Target, an AlpA family transcriptional regulator from Idiomarinaceae: MYQEPSPENRSEILKRYNQTERMLRSCEVLDMLAVSRTSWWRYEQANLVPPARTLGGLKYWRLSSILYFIENMPASRSESCAA
Starting design, a nanobody numbered sequentially along its chain: QVQLAESGGGLVQAGGSLRLSCAASGRDPNFLSQGWFRQAPGKERDFVAGILVINGATYYADSVKGRFTITRDNYKNTLYLQMDSLKPEDTAVYYCKGFRLLPETRGSEVVWGQGTLVTVSS

Here is the predicted structure of the unmutated complex.
């Protein structure tokens, strides 16, 4: 389950990656996470990933949210052969 | 800059195995994530597998789960794709991809390799 980072967490993670806050479009998020569009959509519906912000029908994500998600997610996701 | 080069493709019988490699070269290839994509003749380039460098989390397309394994050697900056139980449907050009943040410009970059052909005969 996804939880939003605090402002302090956002500041710290942006500094760690030597970045400043910016908004990402869906294609950039997919590039950044190395995940398929289908898998990402599925995770969004299940509330497992940072929710998009919507502005004028366009979806955006904060860079700090995606970086925080990456650092706090389990290392082995969807790896099971039984699935 | 940073370059990716795939190797390990070839002709293999159905049910066989291949291991693809993707070597990173150039100045500071500090990828946040890398992945494998493939493109069959006349089709769109499709996602195969991805890995997040920092924590080792992996993602797979449904069509390859249980048969393919993505790994990364962080010391050698080399990405691997172990392909087992190959099927004719896996025939494609396989591409290595990397995503990196650019601290100096505070931007980002997607890097693609030139591809390696895998042919699976029935």
């Amino acid at each position: 389950m996804y939880q939003e980072p605090s402002p302090e967490n956002r500041s710290e993670i942006l500094k760690r990656y030597n970045q400043t806050e910016r908004m990402l479009r869906s294609c950039e998020v997919l590039d950044m996470l190395a995940v398929s569009r289908t898998s990402w959509w599925r995770y969004e519906q299940a509330n497992l990933v940072p929710p998009a912000r919507t502005l004028g029908g366009l979806k955006y994500w904060r860079l700090s949210s995606i970086l925080y998600f990456i650092e706090n997610m389990p290392a082995s996701r969807s790896e099971s052969c039984a699935a | 800059q940073v370059q990716l080069a795939e190797s390990g493709g070839g002709l293999v019988q159905a049910g066989g195995s291949l291991r693809l490699s993707c070597a990173a070269s150039g100045r500071d290839p500090n990828f946040l994530s890398q992945g494998w994509f493939r493109q069959a003749p006349g089709k769109e380039r499709d996602f195969v597998a991805g890995i997040l460098v920092i924590n080792g989390a992996t993602y797979y397309a449904d069509s390859v789960k249980g048969r393919f394994t993505i790994t990364r050697d962080n010391y050698k900056n080399t990405l691997y794709l172990q392909m087992d139980s190959l099927k004719p449907e896996d025939t494609a050009v396989y591409y290595c991809k990397g995503f990196r943040l650019l601290p100096e410009t505070r931007g980002s970059e997607v890097v693609w390799g030139q591809g390696t052909l895998v042919t699976v005969s029935s």
All structures and binding outcomes here are computed, not measured, and any of them could be wrong.

The first mutant carries Lys97Asn and Phe99Leu. Its interaction with the target is predicted to be far weaker than that of the running best, which is still the starting design. Both residues sit in CDR3. Lys97 forms a salt bridge with the target's Asp31, and Phe99 packs against target Asp31 and Met32. The model finds no reliable placement for the mutant, so its new contacts can't be read. Asn is uncharged and cannot replace the salt bridge, which may be part of the loss.

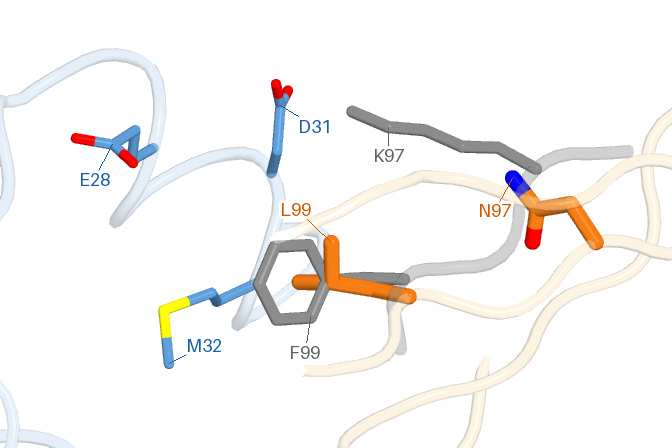
Lys97Asn and Phe99Leu beside target Glu28, Asp31 and Met32, with the old side chains gray, the new ones orange and the target's residues blue. Only one of the repeated predictions is pictured each time, with dashes for its possible hydrogen bonds; the description keeps to bonds found in a majority of the models.

The Leu32Trp, Gly107Ala mutant is predicted to lose a great deal of affinity, and the running best stands. In the starting design, CDR1 Leu32 packs on target Tyr17 and Ile70, while CDR3 Gly107 only grazes Gln19 and Arg22. No trustworthy pose emerges for the mutant. Trp is much bulkier than Leu and may not fit the same space, though the two mutations are not separated.

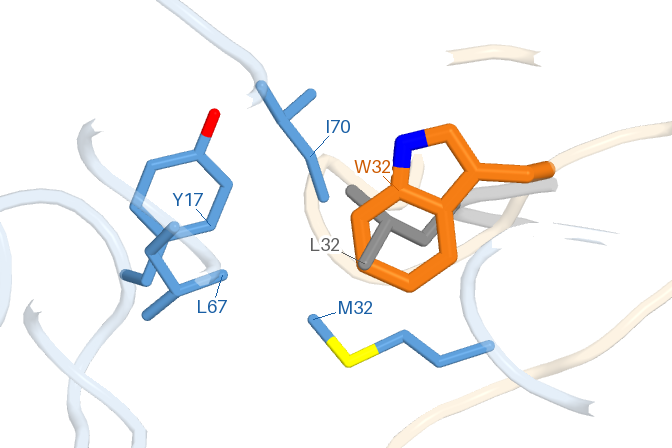
Leu32Trp beside target Tyr17, Met32, Leu67 and Ile70.

Summary for Ile54Val, Glu104Leu, Val110Ile: a predicted improvement, and this mutant becomes the running best. CDR2 Val54 touches target Tyr17 and Ile70 only lightly, where Ile54 packed on Glu71. In CDR3, Ile110 keeps the packing on Asp31 that Val110 had. The clearest change is at 104: Glu104 has no steady contact, whereas Leu104 packs on target Asn18 and shares a backbone-to-backbone hydrogen bond with it. Trading a charged side chain for a greasy one probably helps here, but the three mutations arrive together.

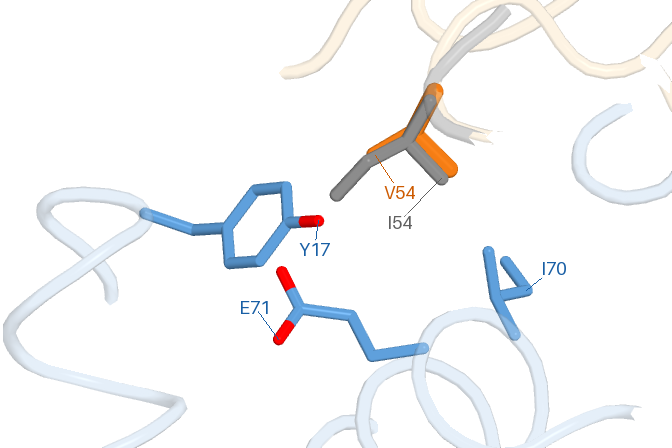
Ile54Val beside target Tyr17, Ile70 and Glu71.

The interaction made by the Phe99Trp, Leu102Phe, Ser108Asn mutant is predicted to be far weaker than the running best's, so nothing is carried forward. All three positions are in CDR3. In the running best, Phe99 packs on target Glu28, Asp31 and Met32, the backbone of Leu102 hydrogen-bonds to Gln19, and Ser108 hydrogen-bonds to Glu28. The mutant has no dependable pose. Larger side chains at all three positions may crowd a closely packed loop.

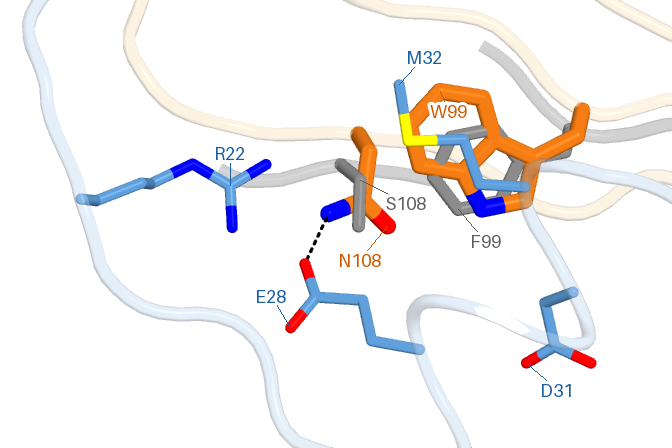
Phe99Trp and Ser108Asn beside target Arg22, Glu28, Asp31 and Met32.

The Gly50Ile, Val54Leu, Gly107Asp mutant is expected to lose much of its affinity, and the running best is kept. Yet the contacts look richer. In CDR2, Ile50 packs on target Leu33 and Ala34, and Leu54 packs on Tyr17, Leu67 and Ile70; in CDR3, the backbone of Asp107 hydrogen-bonds to Arg22. The whole binder shifts, however, and Ser33 gives up its hydrogen bond to the backbone of Asp31, while framework Phe47 no longer packs on Val35 and Ser36. These contacts don't clearly explain so large a drop.

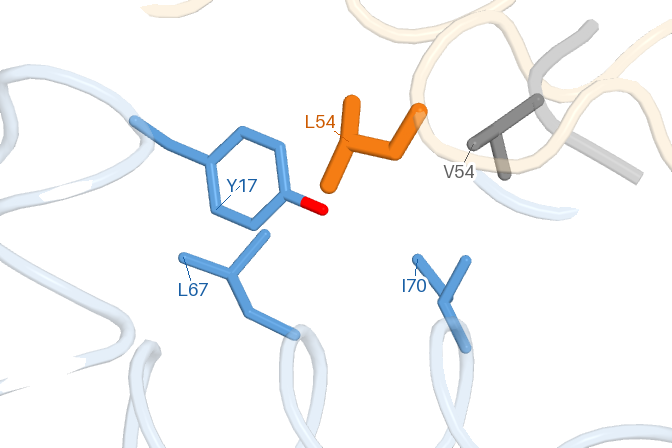
Val54Leu beside target Tyr17, Leu67 and Ile70.

Summary for Val54Phe, Phe99Ile, Leu104Ile: a large predicted setback, leaving the running best unchanged. Val54 makes only light contact with target Tyr17 and Ile70, Phe99 packs on Glu28, Asp31 and Met32, and Leu104 holds Asn18. None of the replacements can be placed with confidence. Ile99 lacks the aromatic ring of Phe99, a plausible but unisolated cause.

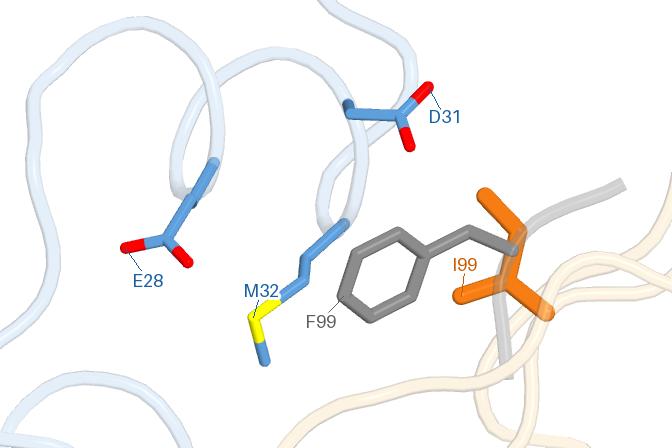
Phe99Ile beside target Glu28, Asp31 and Met32.

The interaction made by the Ser33Val, Phe99Trp mutant is predicted to be much weaker than the running best's, and the mutant is dropped. CDR1 Ser33 uses its side chain to hydrogen-bond to the backbone of target Asp31 and Met32. Val has no polar group with which to do this, which may contribute to the loss. Trp99 replaces the Phe that packs on Glu28, Asp31 and Met32, and again no reliable pose results.

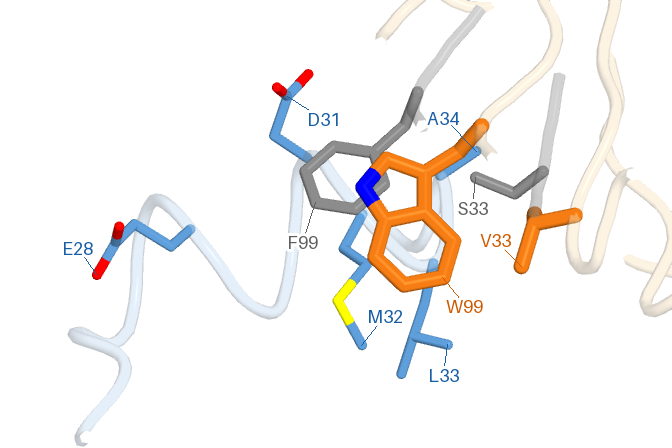
Ser33Val and Phe99Trp beside target Glu28, Asp31, Met32, Leu33 and Ala34.

The Ser33Met, Leu52Phe, Lys97Gln mutant is predicted to lose affinity, plainly though less drastically than the earlier failures, so the running best stays. This time the pose can be read. Met33 packs on target Ala34 but loses Ser33's hydrogen bonds. CDR2 Phe52 keeps Leu52's packing on Leu33, Ile70 and Met73. Gln97 only brushes Asp31: being neutral, it cannot keep the salt bridge of Lys97. Leu32 gains packing on Tyr17 and Leu67, but this evidently doesn't compensate.

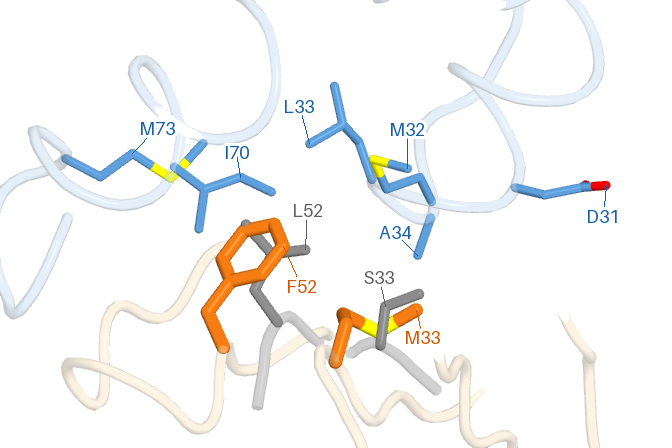
Leu52Phe and Ser33Met beside target Asp31, Met32, Leu33, Ala34, Ile70 and Met73.

Summary for Leu32Gly, Pro103Val: a large predicted setback, with the running best retained. Leu32 now packs on target Met32, and CDR3 Pro103 lies lightly against Asn18 and Gln19. The mutant's pose is not dependable. Gly has no side chain to fill Leu32's place, which probably hurts, though Pro103Val may matter too.

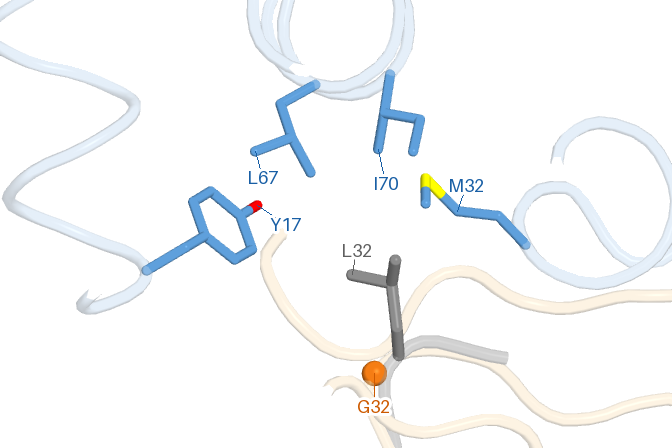
Leu32Gly beside target Tyr17, Met32, Leu67 and Ile70.

The interaction made by the Ser33Trp, Leu101Thr, Ser108Asp mutant is predicted to be far weaker than the running best's, which remains in place. Ser33 hydrogen-bonds to the backbone of target Asp31 and Met32, CDR3 Leu101 packs on Gln19 and Leu67, and Ser108 hydrogen-bonds to Glu28. No pose can be trusted after the change. Asp108 would set a negative charge near negatively charged Glu28, a likely source of repulsion.

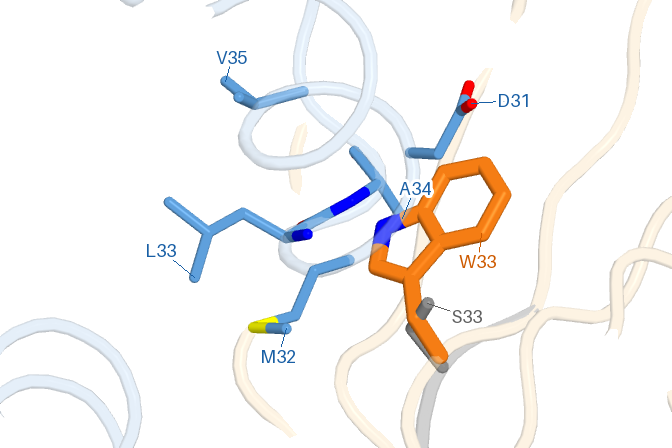
Ser33Trp, with the mutant laid onto the earlier design's pose, beside target Asp31, Met32, Leu33, Ala34 and Val35.

The Ser33Gly, Leu52Pro mutant is expected to lose affinity heavily, and the running best holds. Gly33 has no side chain to make Ser33's hydrogen bonds to the backbone of target Asp31 and Met32. Leu52 packs on Leu33, Ile70 and Met73, and Pro offers a smaller, more rigid replacement. The model settles on no clear pose, so the two effects can't be told apart.

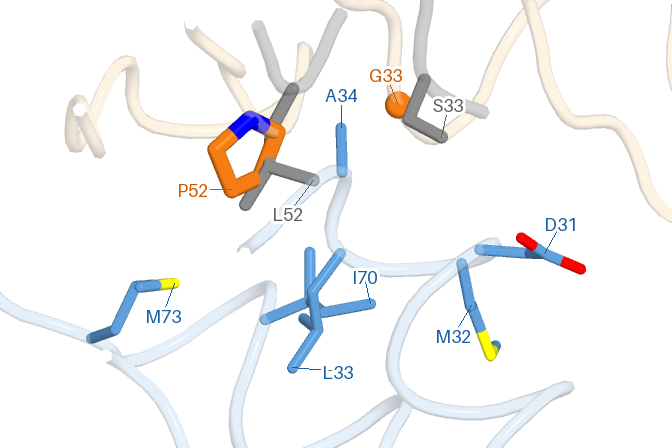
Leu52Pro and Ser33Gly beside target Asp31, Met32, Leu33, Ala34, Ile70 and Met73.

Summary for Leu104His, Ser108Thr, Ile110Lys: a large predicted setback, and the running best goes on unchanged. Lys110 gains a salt bridge with target Asp31 and still packs on it. Against that, His104 only skims Asn18, losing both the packing and the backbone hydrogen bond, and Thr108 no longer hydrogen-bonds to Glu28. The new charge pair apparently cannot offset these losses.

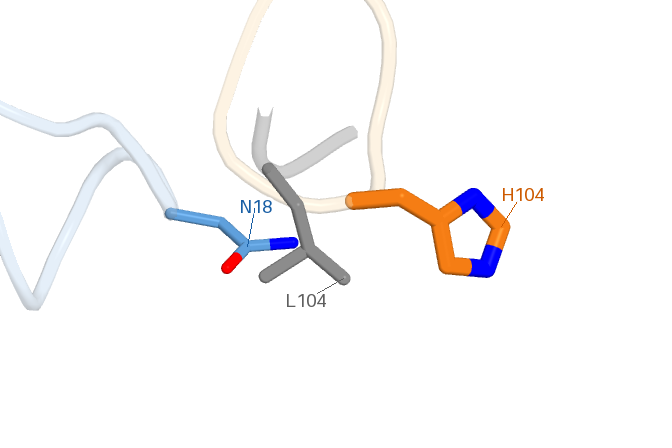
Leu104His, with the old binder laid onto the new pose, beside target Asn18.

The interaction made by the Leu32Val, Pro103Gln mutant is predicted to be far weaker than the running best's, so neither mutation is kept. Val32 touches target Met32 and Ile70 only faintly, and Gln103 is equally loose against Tyr17 and Asn18. Leu101 gains packing on Tyr17, but Leu104 loses its hold on Asn18. Val is smaller than Leu and may fill the space at 32 less well.

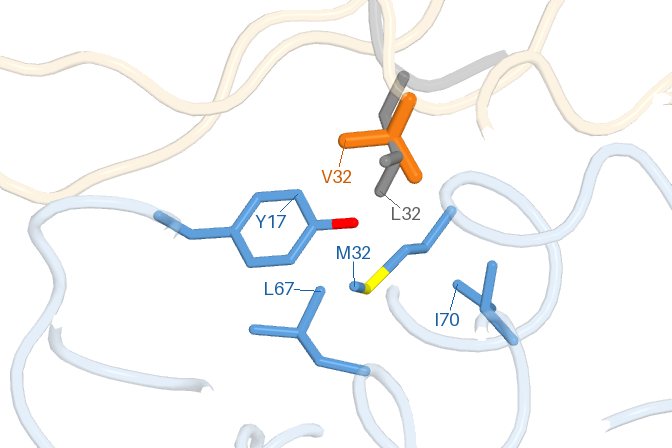
Leu32Val beside target Tyr17, Met32, Leu67 and Ile70.

The Gly50Trp, Leu104Tyr mutant is predicted to gain affinity and becomes the running best. Gly50 barely meets target Ala34; Trp50 packs on Leu33 and Ala34, and its side chain hydrogen-bonds to the backbone of Met32. Tyr104 keeps Leu104's packing and backbone hydrogen bond with Asn18 and adds a side-chain hydrogen bond. Ser33 loses its bond to Asp31's backbone, and Phe47 some packing. The large aromatic surface of Trp50 is a reasonable explanation, but the contribution of each mutation is unknown.

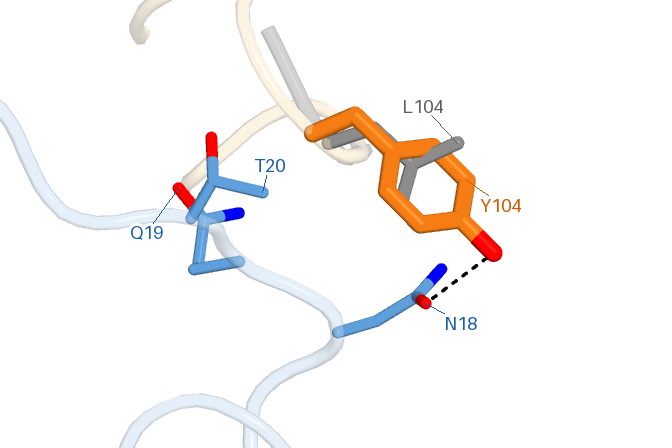
Leu104Tyr beside target Asn18, Gln19 and Thr20.

Summary for Val53Met, Ala57Val, Tyr104Leu: a predicted improvement, and the running best passes to this mutant. The contacts don't explain it. In CDR2, Met53 makes no steady contact, as Val53 made none, and Val57 loses Ala57's slight touch on target Pro74 and Ala75. Leu104 keeps the packing and backbone hydrogen bond with Asn18 but gives up Tyr104's side-chain bond.

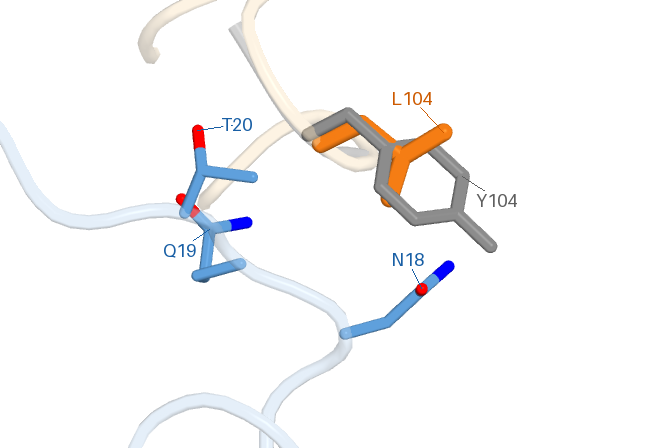
Tyr104Leu beside target Asn18, Gln19 and Thr20.

The interaction made by the Leu101Ala, Leu102Phe, Ser108Lys mutant is predicted to be far weaker than the running best's, which is unchanged. Ala101 merely touches target Gln19, where Leu101 packs on Gln19 and Leu67. Phe102 loses the backbone hydrogen bond to Gln19, and Lys108 loses Ser108's bond to Glu28. Leu104 also lets go of Asn18. Ala's small side chain probably costs packing at 101.

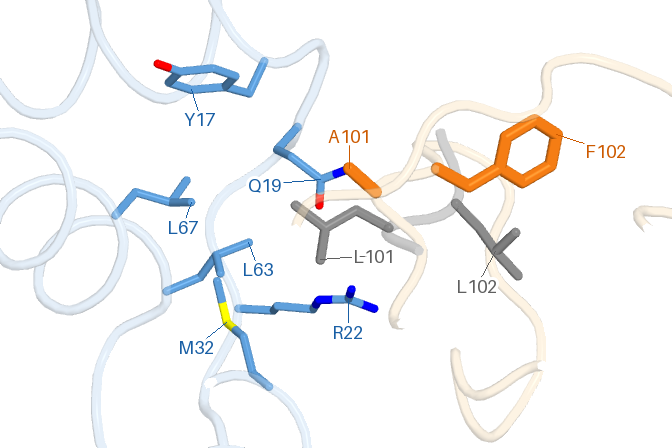
Leu101Ala and Leu102Phe beside target Tyr17, Gln19, Arg22, Met32, Leu63 and Leu67.

The overall best is therefore the Val53Met, Ala57Val, Tyr104Leu mutant, predicted to bind far better than the starting design: QVQLAESGGGLVQAGGSLRLSCAASGRDPNFLSQGWFRQAPGKERDFVAWILMVNGVTYYADSVKGRFTITRDNYKNTLYLQMDSLKPEDTAVYYCKGFRLLPLTRGSEIVWGQGTLVTVSS

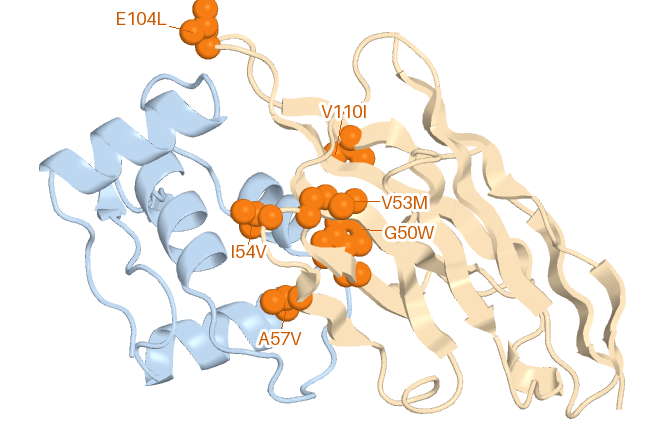
The whole final complex, target pale blue and binder pale orange, with the side chains that differ from the start as orange spheres.

For this target, the predictions favor a greasy CDR1 and CDR3 surface held in place by a few precise polar contacts. Leu32 and Leu101 suit the patch around target Tyr17, Met32 and Leu67; smaller or bulkier replacements at 32, and smaller ones at 101, appear only in losing mutants. Position 33 favors Ser, small and able to hydrogen-bond to the helix backbone at Met32. Position 97 wants a positive charge for Asp31, and 99 wants Phe, since Leu, Ile and Trp all accompany losses. Ser108 suits Glu28, and every substitute tried there fares badly in company. At 104, Leu or Tyr can hold Asn18, while Glu makes no steady contact and His a weak one. At 50, Trp covers Leu33 and Ala34; Ile also packs there, but in a losing mutant. What to avoid is bulk at 33, lost charge at 97 and negative charge beside Glu28. Because every mutant combines mutations, these remain preferences rather than proven single effects.